Q: A phenylalanine on acyl-CoA-binding protein from Deinococcus is ringed by this nanobody's side chains in the modelled complex. How are mutations at this interface judged?

Target: MTSDIQAAFVRAQQDAQTLSKKPSNDVMLRLYALYKQGSGGDAGTERPGGFDFVGAAKYDAWDALRGKSTEDAQREYIELVRSLQAGS

Starting nanobody: QVQLQESGGGLVQAGGSLRLSCAASGSLILMLAADWDRQAPGKQRELVATISLKGKTLYADSVKGRFTISRDNAKNTVYLQMNSLKPEDTAVYYCNAGLLDLGLVVRNYWGQGTQVTVSS

In silico complex, binder last:
């Protein structure tokens, strides 16, 4: 894992907060998922159950990226933020 | 700042209907899930209904078949349609929602509540 990609990943997180228009719901979830995967790798094996719909939504978005390397997730996160900046 | 605001409460006769609304103020947020809770005087707050991002719903047994939770994702608003109201439904109704922002933090927010009073 190179420090250049990690620095760009952190900067992209800051840049996302400067967007002027809300991304679509799917893009919002993908940003979250790529952030979690790029920060900590695969989701754990236990999905929240019962009435924890917030936890389940977070887990399901993250778990969909299972197997993606942290570096690939960081690169995809950076690219997604940059595309949103260009389109806004 | 992000806030949840309930509306639609009031006084209604038993057997009547009310529709509560809960709107999230602020831009650039996604409502992941939302709940309606209620609290009658002297009682503990109880879950009434919950709705997931994809529209899955769960209800307390005491309201099944009478209440319907729904959401409008474009407006970041959740609704509670309350039919066949009973005096036992009298309570302050609270909206609670998990909101995702572009800081990628999910936080739960509560509204201030709206009074529902059902007269016999």
């Amino acid at each position: 894992m190179t420090s250049d990609i990690q620095a760009a990943f952190v900067r992209a997180q800051q840049d996302a907060q400067t967007l002027s228009k809300k991304p679509s719901n799917d893009v919002m979830l993908r940003l979250y998922a790529l952030y979690k995967q790029g920060s900590g790798g695969d989701a754990g094996t236990e999905r929240p159950g019962g009435f924890d719909f917030v936890g389940a939504a977070k887990y399901d978005a993250w778990d969909a990226l299972r197997g993606k390397s942290t570096e690939d997730a960081q690169r995809e996160y950076i690219e997604l933020v940059r595309s949103l900046q260009a389109g806004s | 700042q992000v806030q949840l605001q309930e509306s639609g409460g009031g006084l209604v006769q038993a057997g009547g209907s009310l529709r509560l609304s809960c709107a999230a103020s602020g831009s650039l947020i996604l409502m992941l899930a939302a709940d309606w809770d209620r609290q009658a005087p002297g009682k503990q707050r109880e879950l009434v209904a919950t709705i997931s991002l994809k529209g899955k719903t769960l209800y307390a047994d005491s309201v099944k078949g009478r209440f319907t939770i729904s959401r409008d994702n474009a407006k970041n608003t959740v609704y509670l349609q309350m039919n066949s109201l009973k005096p036992e439904d009298t309570a302050v109704y609270y909206c609670n929602a998990g909101l995702l922002d572009l800081g990628l933090v999910v936080r739960n927010y509560w509204g201030q509540g709206t009074q529902v009073t059902v007269s016999s």

A: Structures and binding changes alike are computed, not measured. Each variant is made from the best design so far, the reference, and compared with it. Numbering is sequential along each chain, and mutations are always the binder's.

Q: How should Leu32→Phe, in CDR1, rank against the reference?

A: Far below it, by prediction. Leucine rests on target Ala57; phenylalanine also reaches target Leu29, Tyr32 and Lys58, while binder Lys56 loses target Phe53. The ring may be too bulky to sit comfortably.

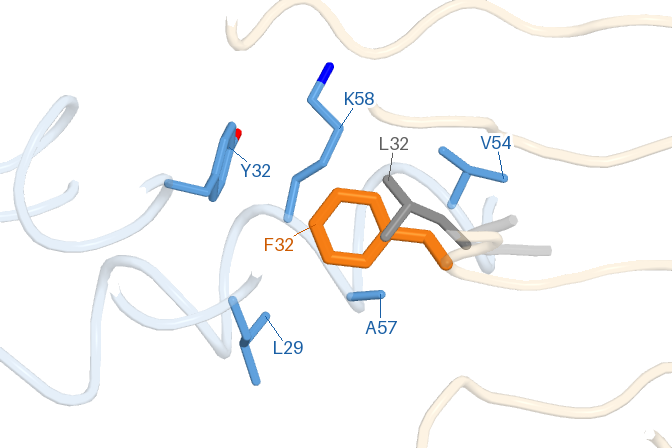
Leu32→Phe, with the old side chain gray, the new one orange, and target Leu29, Tyr32, Val54, Ala57 and Lys58 blue. The close-ups each come from a single predicted structure, whose polar contacts are dashed; the discussion ignores those that don't recur across predictions.

Q: Is Leu32→Gln a gain or a loss?

A: A large predicted loss. The variant has no reliable placement, so contacts cannot explain it, though a polar amide plausibly suits the methyl of target Ala57 poorly.

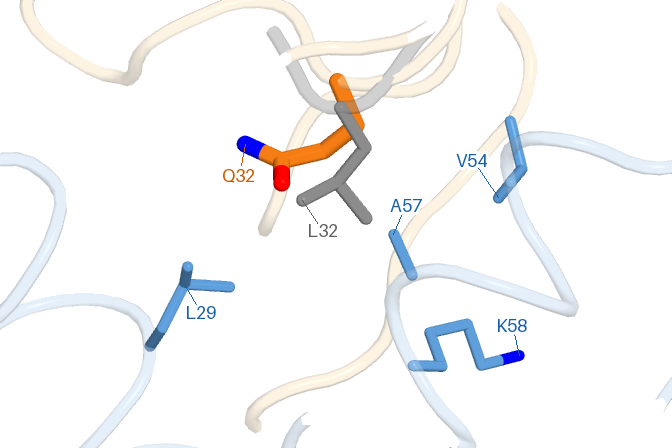
Leu32→Gln laid onto the reference pose, near target Leu29, Val54, Ala57 and Lys58.

Q: What's the effect of Leu100→Ile, in CDR3?

A: Negative, as modelled. Leucine touches target Met28 and Tyr32, isoleucine only Tyr32. Both are hydrophobic, so branching nearer the backbone probably fits less well.

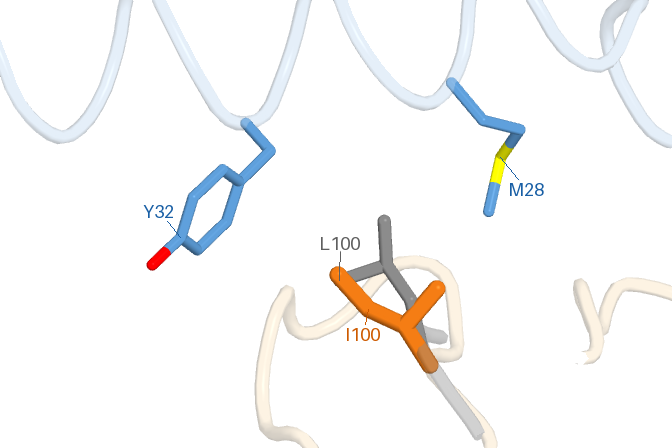
Leu100→Ile beside target Met28 and Tyr32.

Q: Will Leu30→Arg, in CDR1, let the binder engage more strongly?

A: No, far less strongly, the model predicts. Leucine lies against target Asn25, Met28 and Leu29. Arginine leaves the pose uncertain, perhaps because this largely nonpolar patch cannot accommodate a long, charged chain.

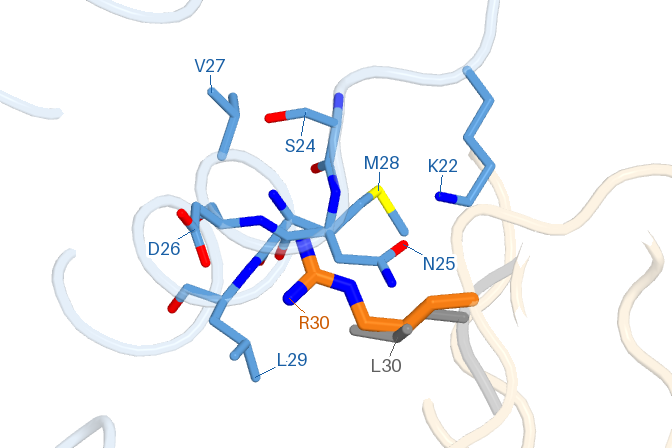
Leu30→Arg laid onto the reference pose, near target Asn25, Met28 and Leu29.

Q: Where does Leu28→Asp, in the same loop, rank?

A: Below the reference in predicted binding. Leucine leans on target Lys21 and Lys22; aspartate only grazes target Lys22 and Met28, and binder Leu100 loses that methionine. Nearby lysines might seem to invite an acid, but their hydrocarbon stems may be what matters here.

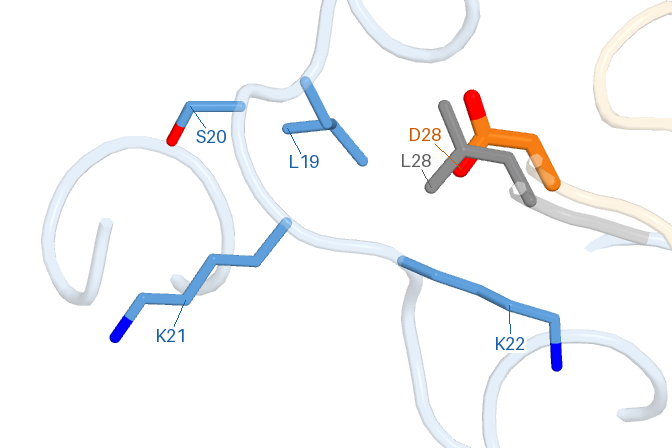
Leu28→Asp beside target Leu19, Ser20, Lys21 and Lys22.

Q: Does binding gain or lose with Leu102→Asn, in CDR3?

A: It is predicted to lose heavily. Leucine nestles among target Ala16, Leu19, Pro23 and Met28, whereas asparagine yields no trustworthy pose. Burying an amide there would probably cost hydrogen bonds to water without replacing them.

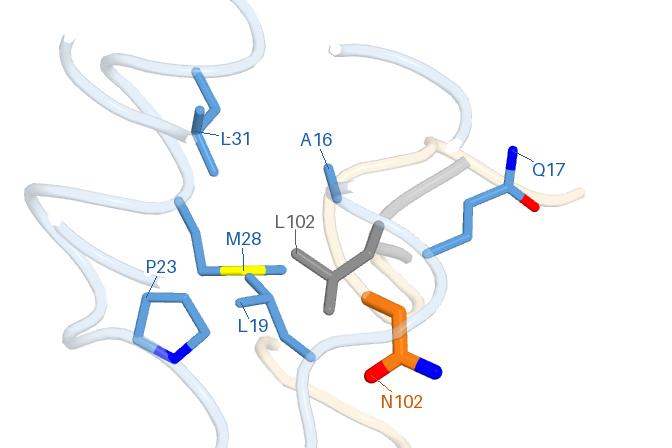
Leu102→Asn laid onto the reference pose, among target Ala16, Leu19, Pro23 and Met28.

Q: What effect does neighbouring Gly103→Ala have?

A: A positive one, by prediction, and this variant becomes the reference. Glycine only brushes target Gln17, while alanine settles against it. The methyl may add contact or restrain the loop.

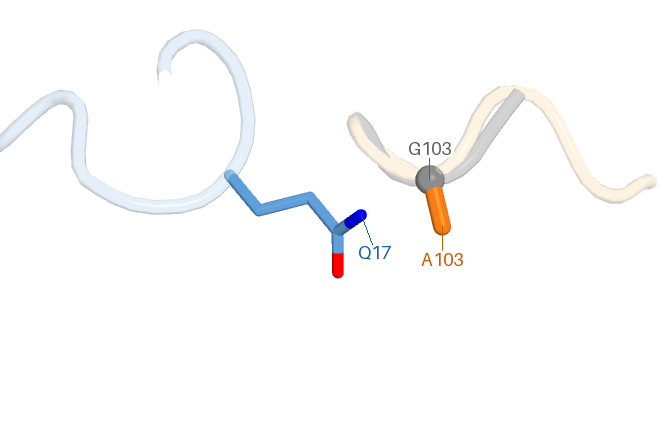
Gly103→Ala beside target Gln17.

Q: Will Leu30→Ser strengthen binding?

A: No, computed binding is much weaker. Serine still touches target Asn25 and Met28, even hydrogen-bonding to the former, but loses target Leu29, and binder Leu32 leaves target Ala57. The bond apparently cannot repay the lost hydrophobic contact.

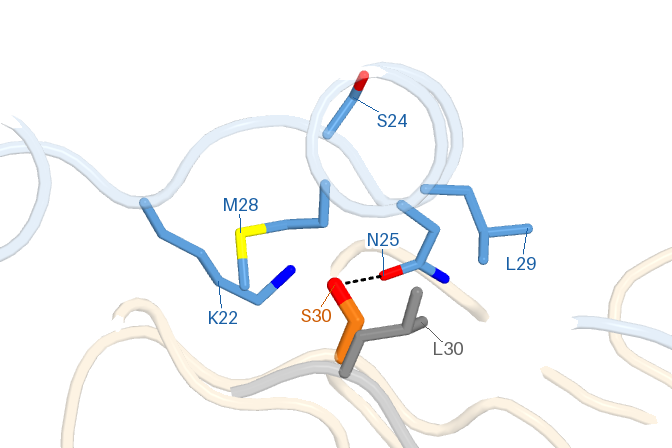
Leu30→Ser beside target Asn25, Met28 and Leu29.

Q: How does Leu104→Asn, in CDR3, compare with the reference?

A: It is predicted to rank above it, and is carried forward alongside Ala103. Leucine contacts target Leu31, Tyr32, Tyr35 and Tyr77. Asparagine stays against Tyr32 and Tyr35 and hydrogen-bonds to Tyr77. Tyrosines offer hydroxyls as well as rings, which may explain why an amide suits them. Binder Leu100 loses target Met28, so that contact seems dispensable here.

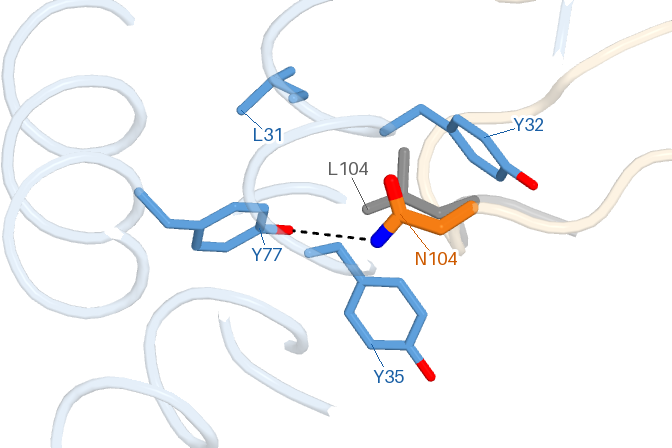
Leu104→Asn among target Leu31, Tyr32, Tyr35 and Tyr77.

Q: Is Leu58→Lys, in CDR2, a gain or a loss?

A: Seemingly neither; a predicted wash, so leucine stays. Both lie against target Phe51 and Phe53. Lysine adds a hydrogen bond to the backbone of target Gly50, while binder Thr50 gains target Phe51 and binder Leu100 regains target Met28, all without evident benefit.

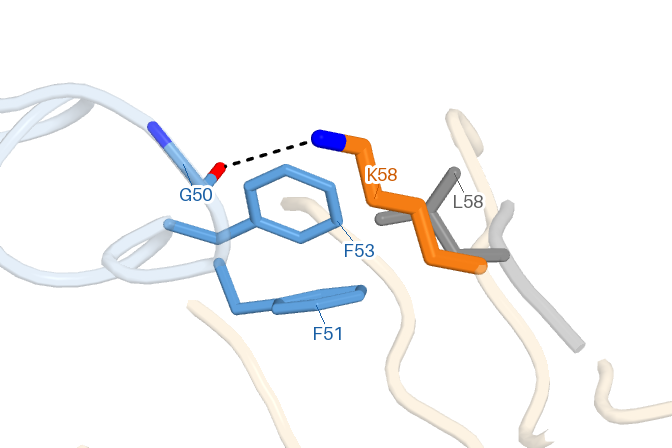
Leu58→Lys beside target Gly50, Phe51 and Phe53.

Q: What's the effect of Lys56→Arg, also in CDR2?

A: Neutral in the model, leaving the reference unchanged. Either long, positive side chain rests against target Phe53.

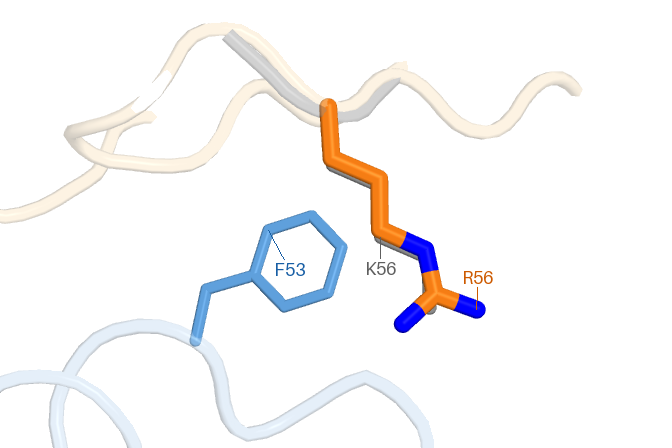
Lys56→Arg beside target Phe53.

Q: Will Leu30→Gln make the binder hold more tightly?

A: No, it is expected to hold far less tightly. Leucine's contacts with target Asn25, Met28 and Leu29 vanish, glutamine finds no stable partner, and the binder shifts. Together with arginine and serine, this suggests the position needs hydrophobic bulk.

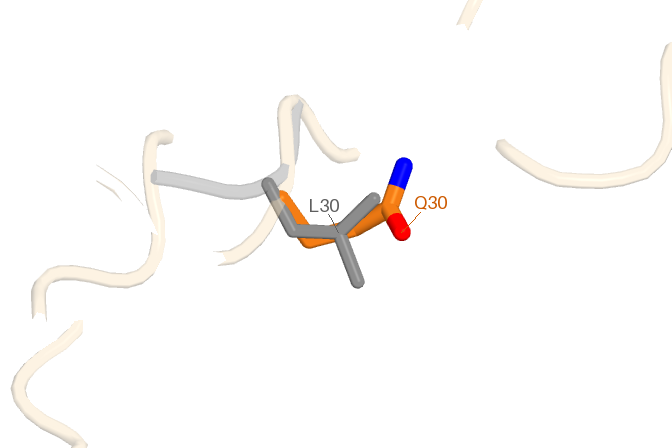
Leu30→Gln with the old binder laid onto the new pose and no target residue near enough to draw.

Q: How should Ile51→Leu, in CDR2, rank?

A: Level with the reference, by prediction, and it is not kept. Both residues merely skim target Phe53, so little changes at the interface.

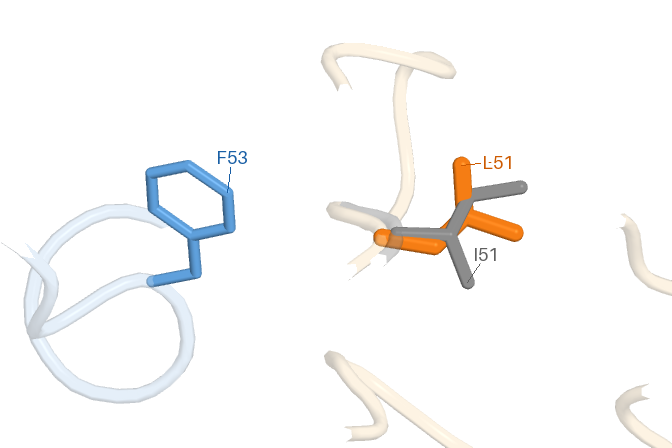
Ile51→Leu near target Phe53.

Q: Is the reversal Ala103→Gly a gain or a loss?

A: Neither, as computed, so alanine stays. Contact with target Gln17 fades again, which leaves unexplained why the earlier gain is not undone. Alanine may matter less with binder Asn104 present, but its contribution is uncertain.

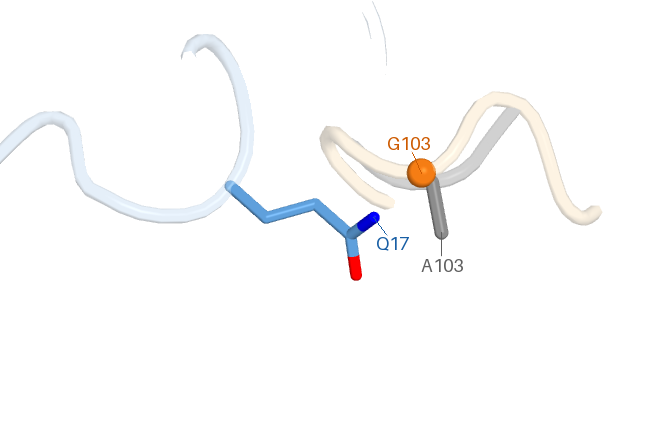
Ala103→Gly beside target Gln17.

Q: What does Ser52→Glu, in CDR2, do to binding?

A: The predicted effect is neutral, and serine remains. Glutamate keeps serine's contact with target Phe53, while binder Lys56 loses its own at no apparent cost.

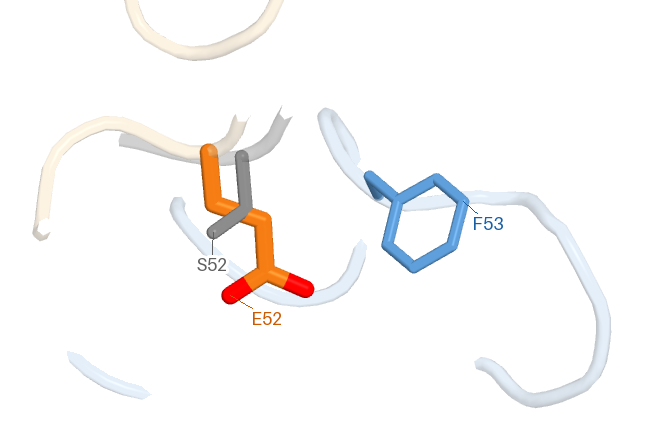
Ser52→Glu beside target Phe53.

Q: Will Leu100→Lys let the binder engage more strongly?

A: No, far less strongly, by prediction. Leucine sits against target Tyr32; with lysine, no dependable arrangement emerges. Given the isoleucine result, this spot probably needs both leucine's shape and its nonpolar character.

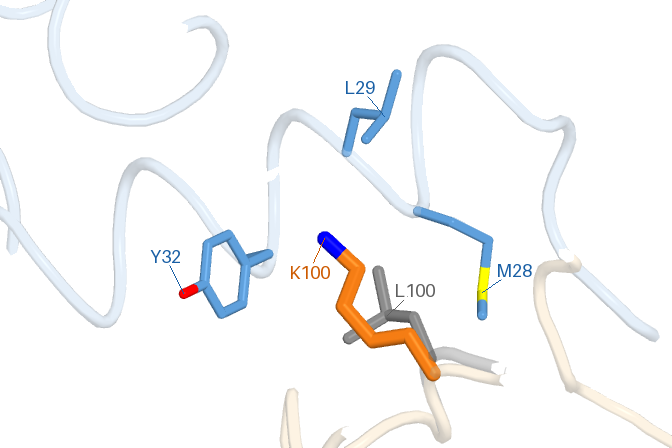
Leu100→Lys laid onto the reference pose, near target Met28, Leu29 and Tyr32.

Q: Where does Leu102→Val rank?

A: Level with the reference in the model, so leucine is retained. Valine keeps target Ala16, Pro23 and Met28 and trades target Leu19 for Gln17, while binder Leu28 picks up Leu19. Unlike asparagine, it preserves the hydrophobicity this pocket seems to require.

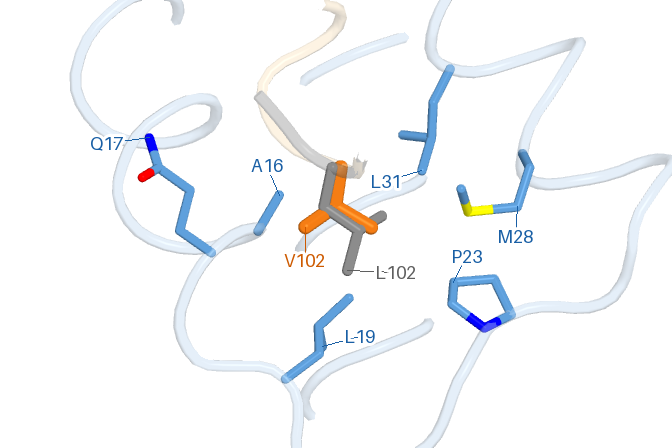
Leu102→Val among target Ala16, Gln17, Leu19, Pro23 and Met28.

Q: Which design is best overall?

A: Gly103→Ala + Leu104→Asn, predicted to bind far better than the start, with a confidently modelled interface.

Final nanobody: QVQLQESGGGLVQAGGSLRLSCAASGSLILMLAADWDRQAPGKQRELVATISLKGKTLYADSVKGRFTISRDNAKNTVYLQMNSLKPEDTAVYYCNAGLLDLANVVRNYWGQGTQVTVSS

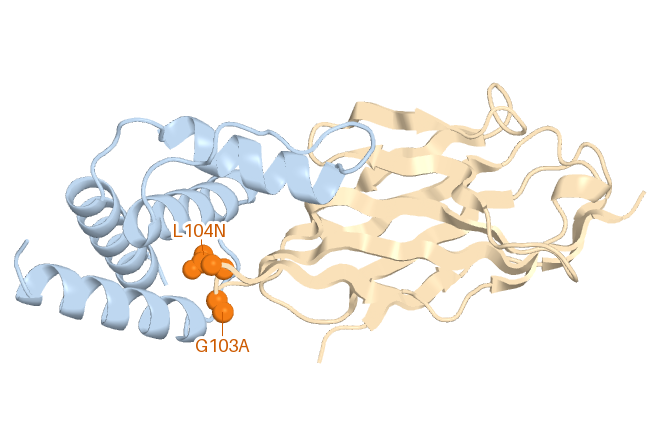
The final complex, target pale blue and binder pale orange, with the Ala103 and Asn104 side chains as orange spheres.

Q: What does this target want from a binder?

A: The predictions favor well-fitted aliphatic side chains in CDR1 and CDR3: Leu30 against target Met28 and Leu29, Leu32 on target Ala57, Leu100 on target Tyr32, and leucine or valine at 102 by target Ala16 and Pro23. They prefer leucine to aspartate at 28, but asparagine to leucine at 104, where target Tyr77 offers a hydrogen bond. Support for binder Ala103 is less firm.

CDR2 covers target Phe51 and Phe53 and tolerates the mutations tried, including charged ones, without predicted gain. The predictions argue against polar or charged replacements at binder positions 30, 32, 100 and 102, against phenylalanine's bulk at 32, and against isoleucine's branching at 100.